# Mutating an antibody against the anti-sigma F factor antagonist

The target is the anti-sigma F factor antagonist from Bacillota, a protein that helps regulate sporulation. The site in question comprises a helix, the loop after it and a neighbouring strand.

Target sequence: MSAMECELVGQSLIVRLSGELDLVAAARFKETVEELLDRRPIRHLYVNLSQVTFVDSAFLGSLFGRYRRISREGGRVGVIGVPPQVRSALELSGVFRTMEEFRTEEEALSAGGAGRGAGEGAV

The binder is an antibody Fv, a pair of heavy and light variable domains, which starts as: VH: QVQLVQSGAEVKKPGASVKVSCKGSGYTFDKYYIHWVRQAPGQRLEWIGEIWPRYRAKYYNQKFKGRVTLTVDISASTAYMELSSLRSEDTAVYYCAREDRPEDGSLLLDVWGQGTLVTVSS VL: DVVMTQSPLSLPVTPGEPASISCRSSQSRPNDSTEHYLNWYLQKPGQSPQLLIYGASNRFSGVPDRFSGSGSGTDFTLKISRVEAEDVGVYYCMQMGGFLDTFGQGTKVEIK

In silico complex, binder last:
Amino acid sequence: MSAMECELVGQSLIVRLSGELDLVAAARFKETVEELLDRRPIRHLYVNLSQVTFVDSAFLGSLFGRYRRISREGGRVGVIGVPPQVRSALELSGVFRTMEEFRTEEEALSAGGAGRGAGEGAV
Amino acid sequence: QVQLVQSGAEVKKPGASVKVSCKGSGYTFDKYYIHWVRQAPGQRLEWIGEIWPRYRAKYYNQKFKGRVTLTVDISASTAYMELSSLRSEDTAVYYCAREDRPEDGSLLLDVWGQGTLVTVSS
Amino acid sequence: DVVMTQSPLSLPVTPGEPASISCRSSQSRPNDSTEHYLNWYLQKPGQSPQLLIYGASNRFSGVPDRFSGSGSGTDFTLKISRVEAEDVGVYYCMQMGGFLDTFGQGTKVEIK
């Protein structure tokens, strides 16, 4: 079984996933992320995989679909906290050749902020 | 009949936290976004944030960054707003409201809770 | 950040006469879709806000036809063709979506 939680921080969407990511998870991920992309000015997508135990090709396809949409508009896509049991699947599918890898959500959000998010006037 | 019913008024000291509940009835709770809006005495309405209960997708007004947490209990058809590190300027009536989305893609807040007065006094 | 500016802020009216409230957004949304996200609410004394107009011009269910909305881009108007005593309260425009959902300052309508 899988679970998902989302949070929009500035222009970065954090998606936190857990459990086994299969066809059902792929459909939920696509539906949720597409809705939020249409609704808010999201530039970056970061997917937290730290609690994930398994991924299949259906989920990876869904992830790449969101990657293509976001990158065409100049946004960034990354994965966070990739556990050992899914690393090989991500490597074989090309995730690490196309998307960024981070250890923590804070690290990912900092990288996105380095790209000077609109409306962030801290400096 | 579609309703949002909020928890009762609260009095808090500066530095404390408050958690306001908003119970929905008469509709499929997880289908609709819940928004939180506040109104300080004599002031305009101010948007706090939103949550989509089905996927726990949340977005906050940056003014409240780090102090607000939105949560849901789908089985209880209840949304919660927790505001921490309270200050006297957080004294306000806090509303929850349901977002509806007609087929034309409009966004609107069609049902509002009755409001919860939170008073922060030293 | 989007700023919503209402005019006038105070509007005393005589029952039976028309009223008009303007709302200006500091920025238009991309693709001229602002109309879909512009709403008008009435907050009667002691009550929660209630929706009057959505999508700039669509009357919400149960709202009397004396209320109408119009506008596009950055300039929007709410009109009341004949004000009734029950129409007193504070009227807010609201823009949803974008970086921040934002209300105008409010227009207090009262009987003179």

Numbering runs sequentially along each chain, without an antibody scheme. Binder residues are marked heavy or light, and unmarked residues belong to the target. All structures and outcomes here are computed predictions, and none has been checked by experiment. Each step mutates the template, meaning the best design so far.

## Step 1: heavy Y33E

Q: What happens when heavy Tyr33, in CDR-H1, becomes glutamate?

A: Heavy Y33E gives a large predicted loss. The tyrosine rests against the target's Arg39, whereas the mutant cannot be placed reliably. An acid beside an arginine looks attractive, but charge apparently cannot replace what tyrosine supplies here.

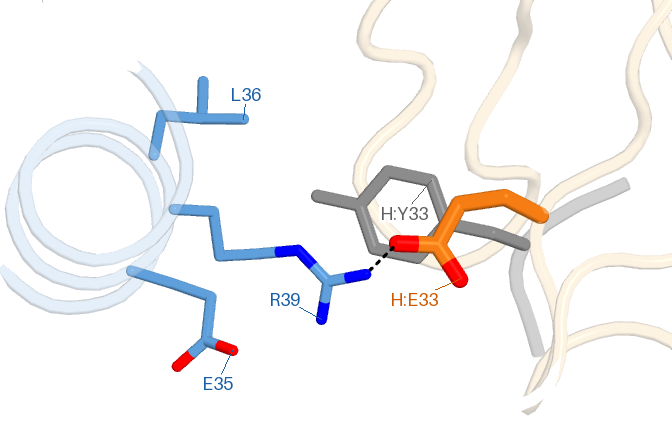
Heavy Y33E, with the old side chain in gray, the new one in orange, and target Glu35, Leu36 and Arg39 in blue. In every panel, a dashed line is a polar contact in that particular model; some don't hold up in repeat predictions, and the text doesn't count them.

## Step 2: light F99L

Q: How does leucine compare with light Phe99 in CDR-L3?

A: Predicted affinity is essentially unchanged with light F99L. Both side chains lie against Gln11 and Pro41, suggesting that this contact does not require an aromatic ring. The template keeps its phenylalanine.

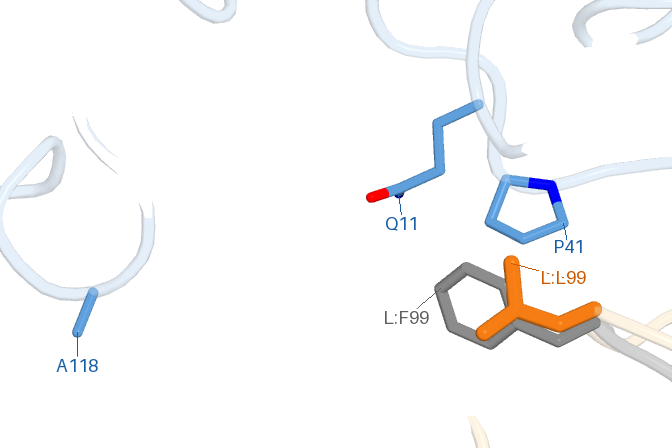
Light F99L with target Gln11, Pro41 and Ala118.

## Step 3: heavy Y55V and light G98Y

Q: What if CDR-H2 gives up a tyrosine while CDR-L3 acquires one?

A: With heavy Y55V and light G98Y, the design is predicted to bind more tightly. Heavy Tyr55 touches Met4, Arg28 and Thr32 and hydrogen-bonds to Glu31; the smaller valine keeps only Thr32. Light Tyr98 leans on Pro41, and a backbone hydrogen bond to Arg40 passes from light Gly98 to light Phe99.

Aromatic rings often pair well with proline, but neither mutation is tested alone. Both enter the template.

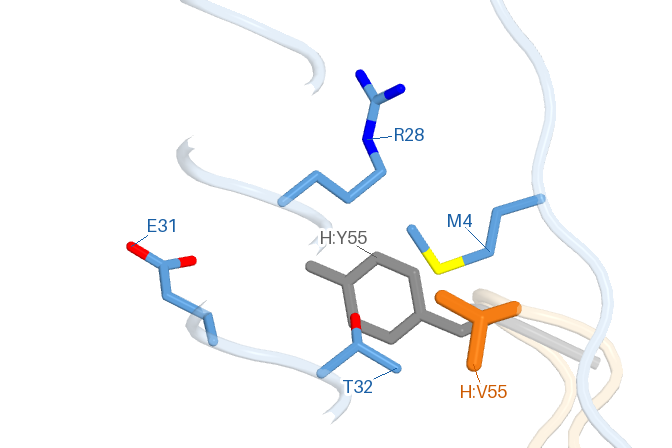
Heavy Y55V with target Met4, Arg28, Glu31 and Thr32.

## Step 4: heavy Y59W and light G97S

Q: What comes of enlarging heavy Tyr59 in CDR-H2 and light Gly97 in CDR-L3?

A: Heavy Y59W with light G97S leaves the modelled interaction about as strong, so neither is kept. Tryptophan retains the contacts with Leu8 and Arg40, and serine makes a backbone hydrogen bond to Arg40, which glycine only grazes. However, the binder shifts, and heavy Lys58 loses its bonds to Glu5, Cys6 and Leu8. These changes may cancel out.

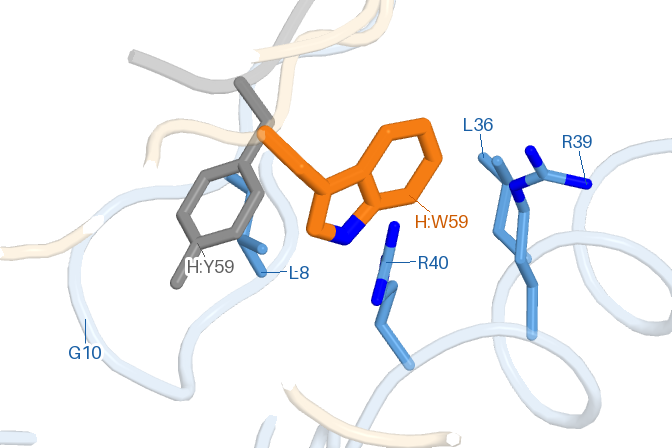
Heavy Y59W with target Leu8, Gly10, Leu36, Arg39 and Arg40.

## Step 5: heavy Y59R and heavy R101K

Q: How does an arginine in CDR-H2 fare alongside a lysine in CDR-H3?

A: Predicted affinity is lower with heavy Y59R and R101K, and both are dropped. Heavy Arg59 still reaches Leu8 but puts positive charge beside Arg40. Heavy Lys101 lacks its predecessor's salt bridge to Glu35, and in the shifted pose heavy Glu50 loses its bridge to Arg39. Either mutation could be responsible.

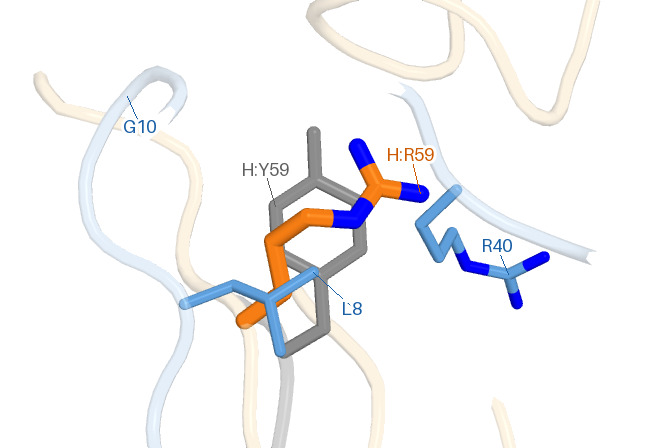
Heavy Y59R with target Leu8, Gly10 and Arg40.

## Step 6: heavy Y59I

Q: What does isoleucine do in place of heavy Tyr59?

A: The heavy Y59I variant is predicted to bind far more weakly. Isoleucine touches the same Leu8 and Arg40, so the contacts alone do not explain this. Perhaps a flat ring suits the arginine better than a branched chain does. Tyrosine stays.

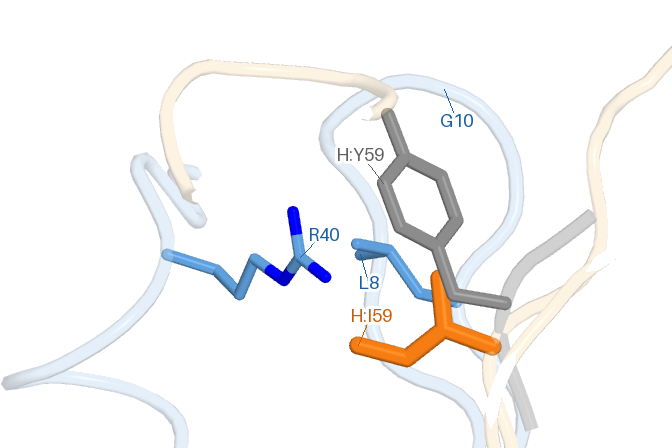
Heavy Y59I with target Leu8, Gly10 and Arg40.

## Step 7: light P30F

Q: What follows when light Pro30, in CDR-L1, becomes phenylalanine?

A: Light P30F brings a predicted gain and joins the template. Neither side chain contacts the target consistently, yet the pose moves. Heavy Tyr33 gains a hydrogen bond to Glu35, heavy Trp47 meets Arg40 and heavy Trp52 meets Thr32, while heavy Lys58 loses its bonds to the target's strand. The effect looks indirect, possibly because removing proline lets the loop settle differently.

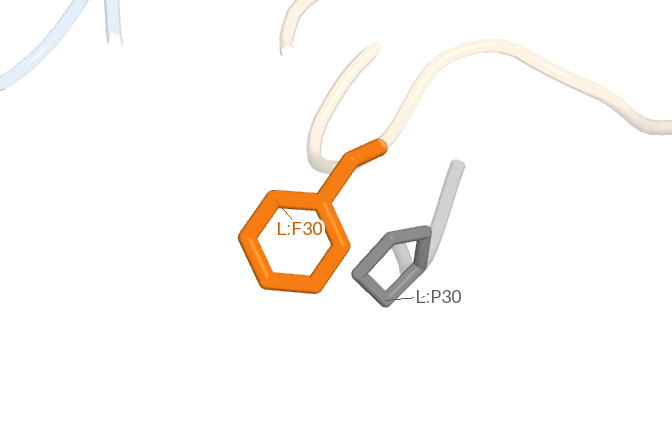
Light P30F, with no target residue near enough to draw.

## Step 8: heavy Y33F

Q: What is the effect of removing the hydroxyl from heavy Tyr33?

A: The modelled interaction gets much weaker with heavy Y33F, which is discarded. Phenylalanine sits against Leu36, Arg39 and Arg40 but cannot hydrogen-bond to Glu35. The pose shifts, and although new contacts form, salt bridges from heavy Glu50 to Arg39 and heavy Arg56 to Glu5 disappear. Together with step 1, this suggests that the position needs both ring and hydroxyl.

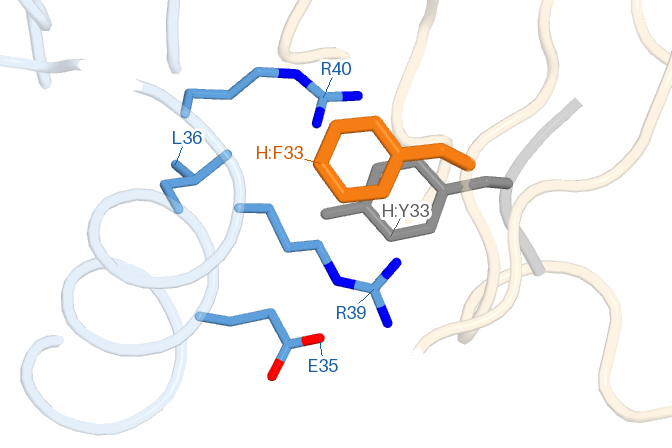
Heavy Y33F with target Glu35, Leu36, Arg39 and Arg40.

## Step 9: heavy Y59G and light F99V

Q: What if two aromatic residues, in CDR-H2 and CDR-L3, shrink together?

A: Heavy Y59G with light F99V is far less likely to bind, by the model. Heavy Tyr59 covers Leu8, Arg40 and Pro41, whereas glycine merely brushes Leu8. The binder adopts a different pose, with light Val99 against Gly10 instead of Pro41. Lost packing on the target's loop is a plausible cause, and neither mutation is kept.

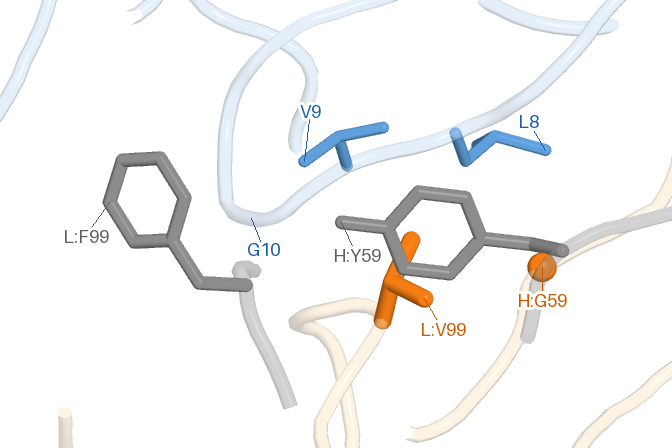
Light F99V and heavy Y59G with target Leu8, Val9 and Gly10, the old binder overlaid on the new pose.

## Step 10: heavy Y59W and light D101E

Q: How does the CDR-H2 tryptophan fare with a longer acid in CDR-L3?

A: Pairing heavy Y59W with light D101E produces a large predicted loss, so the template stands. Glutamate preserves the salt bridge to Arg40, but tryptophan misses Pro41. As the pose shifts, heavy Trp47 leaves Arg40, heavy Arg56 leaves Glu5 and light Tyr98 leaves Arg39. Step 4 tolerates the tryptophan, which casts suspicion on the longer acid, though the template and partner mutation differ there.

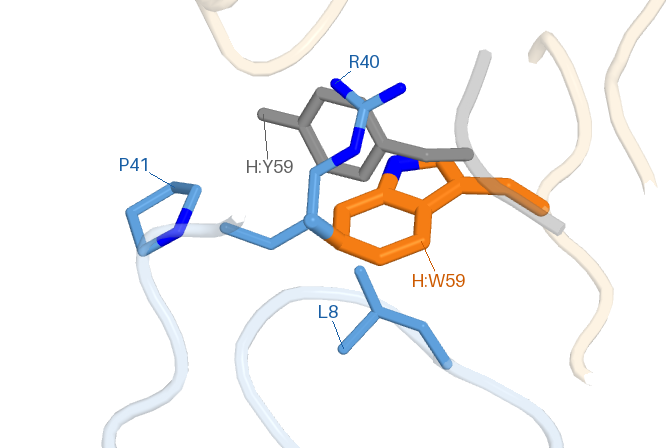
Heavy Y59W with target Leu8, Arg40 and Pro41.

## Step 11: light N31K

Q: What does a positive charge do in place of light Asn31 in CDR-L1?

A: Light N31K makes no appreciable difference to predicted affinity and is not adopted. Neither residue holds a lasting contact with the target, which probably leaves the charge little to act on.

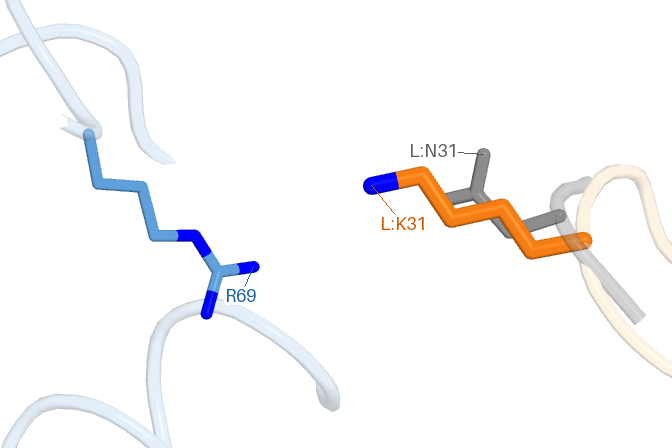
Light N31K with target Arg69.

## Step 12: light R29K

Q: How does lysine compare with light Arg29 in the same loop?

A: With light R29K, the design is predicted to bind more weakly. The arginine just reaches the target's Arg39, while lysine finds no regular partner, and heavy Trp47 loses touch with Arg40. Arginine's longer reach may matter, although so faint a contact is a thin explanation. The template is unchanged.

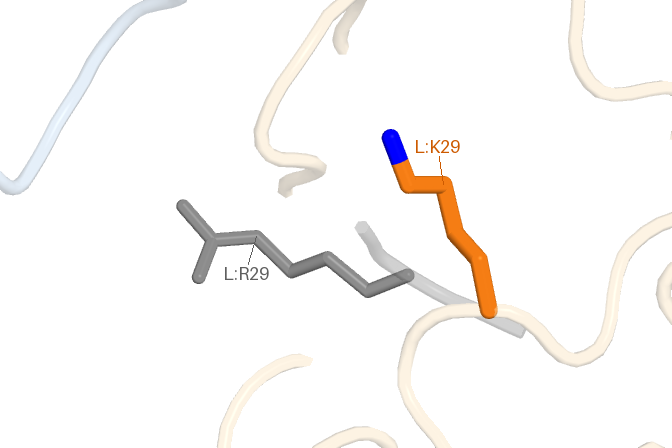
Light R29K, with the old binder overlaid on the new pose and no target residue near enough to draw.

## Step 13: light D101P

Q: What happens when light Asp101, in CDR-L3, becomes proline?

A: Predicted affinity is far lower for light D101P, so aspartate stays. The template has a salt bridge from here to Arg40, while the mutant has no dependable placement on the target. Proline both removes the charge and constrains the backbone, and either could account for the result.

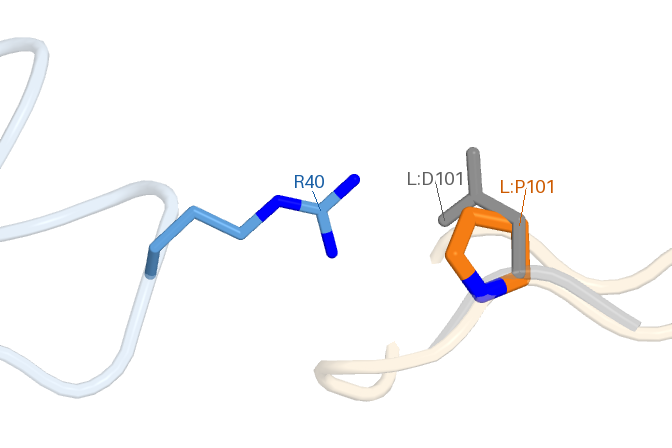
Light D101P overlaid on the earlier design's pose, with target Arg40.

## Step 14: heavy R54E

Q: What does reversing the charge of heavy Arg54 in CDR-H2 do?

A: Heavy R54E makes the modelled interaction stronger and is carried forward. The arginine only skims Met4, whereas glutamate forms a salt bridge with Arg28 on the target's helix. The likely benefit is that a nearly idle side chain now complements a target charge.

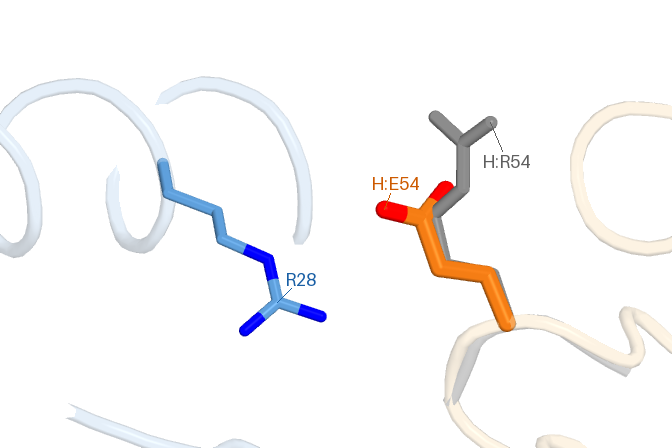
Heavy R54E with target Arg28.

## Step 15: heavy Y33F and heavy L107Y

Q: What if the CDR-H1 phenylalanine comes with a tyrosine in CDR-H3?

A: Heavy Y33F plus L107Y gives a large predicted loss, and the pair is set aside. In the template, heavy Tyr33 engages Glu35 and Arg39, and heavy Leu107 grazes Arg39. The mutant's pose is too uncertain to read contacts from, but step 8 suggests that the missing hydroxyl could be enough.

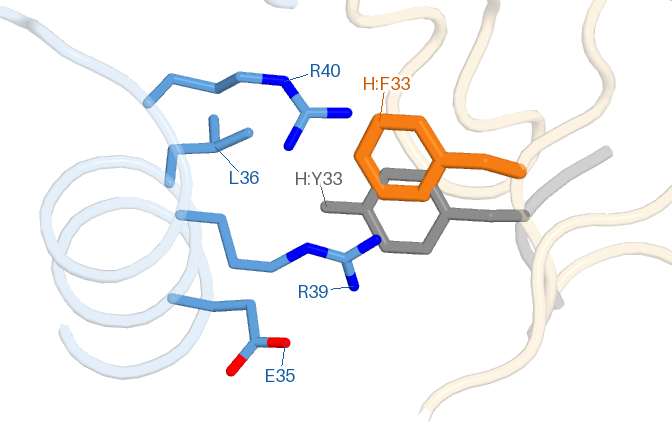
Heavy Y33F with target Glu35, Leu36, Arg39 and Arg40.

## Step 16: heavy L107Y and light Y37F

Q: How does that CDR-H3 tyrosine fare with a phenylalanine in CDR-L1?

A: With heavy L107Y and light Y37F, the design is more likely to bind, by the model, and becomes the template. Heavy Tyr107, like the leucine, hardly meets Arg39, and light residue 37 has no persistent target contact in either form. Light Arg29, however, gains a hydrogen bond to the backbone of Arg39. The loops may have adjusted, but the credit cannot be assigned to either mutation.

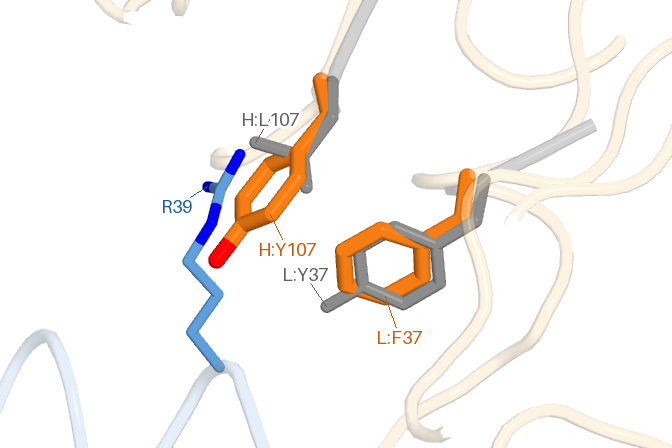
Heavy L107Y and light Y37F with target Arg39.

## The resulting design

The best design is the one from step 16, which carries heavy R54E, Y55V and L107Y with light P30F, Y37F and G98Y. Its interface is modelled with confidence, and it is predicted to bind far more tightly than the starting antibody.

Final sequence: VH: QVQLVQSGAEVKKPGASVKVSCKGSGYTFDKYYIHWVRQAPGQRLEWIGEIWPEVRAKYYNQKFKGRVTLTVDISASTAYMELSSLRSEDTAVYYCAREDRPEDGSYLLDVWGQGTLVTVSS VL: DVVMTQSPLSLPVTPGEPASISCRSSQSRFNDSTEHFLNWYLQKPGQSPQLLIYGASNRFSGVPDRFSGSGSGTDFTLKISRVEAEDVGVYYCMQMGYFLDTFGQGTKVEIK

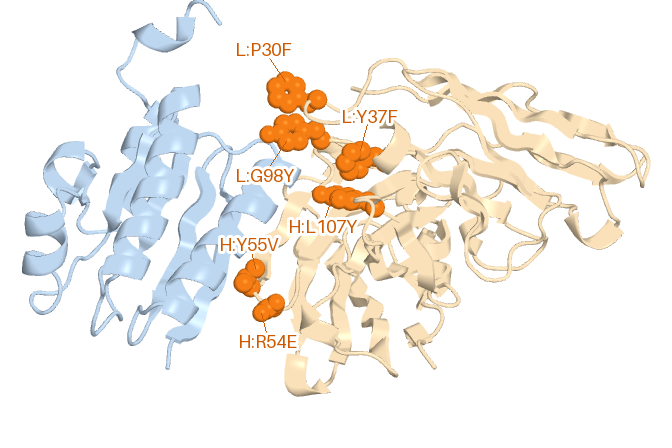
The whole final complex, with the target in pale blue, the binder in pale orange and side chains that differ from the start as orange spheres.

## What this target wants from a binder

The predictions favor acids facing the target's arginines. Heavy Glu50 bridges Arg39 and Arg40, heavy Glu99 pairs with Arg39, light Asp101 with Arg40, and heavy Glu54 with Arg28. In return, heavy Arg101 and heavy Arg56 meet the target's Glu35 and Glu5.

They also favor aromatic packing around those charges. Heavy position 33 prefers tyrosine, with its ring on Arg39 and a hydrogen bond to Glu35. Heavy Tyr59 and light Tyr98 cover Arg40 and Pro41, heavy Trp47 supports Arg40 from the framework, and heavy Trp52 lies along the helix. There is more freedom at light position 99, which accepts leucine, and at heavy position 55, where valine serves alongside light Tyr98.

The models argue against replacing heavy Tyr33, putting a non-aromatic residue at heavy position 59, or disturbing light Asp101, though some of that evidence comes from paired mutations. They also prefer arginine to lysine at light position 29. Finally, they reward looking beyond direct contacts: light P30F yields a predicted gain without any steady hold of its own on the target.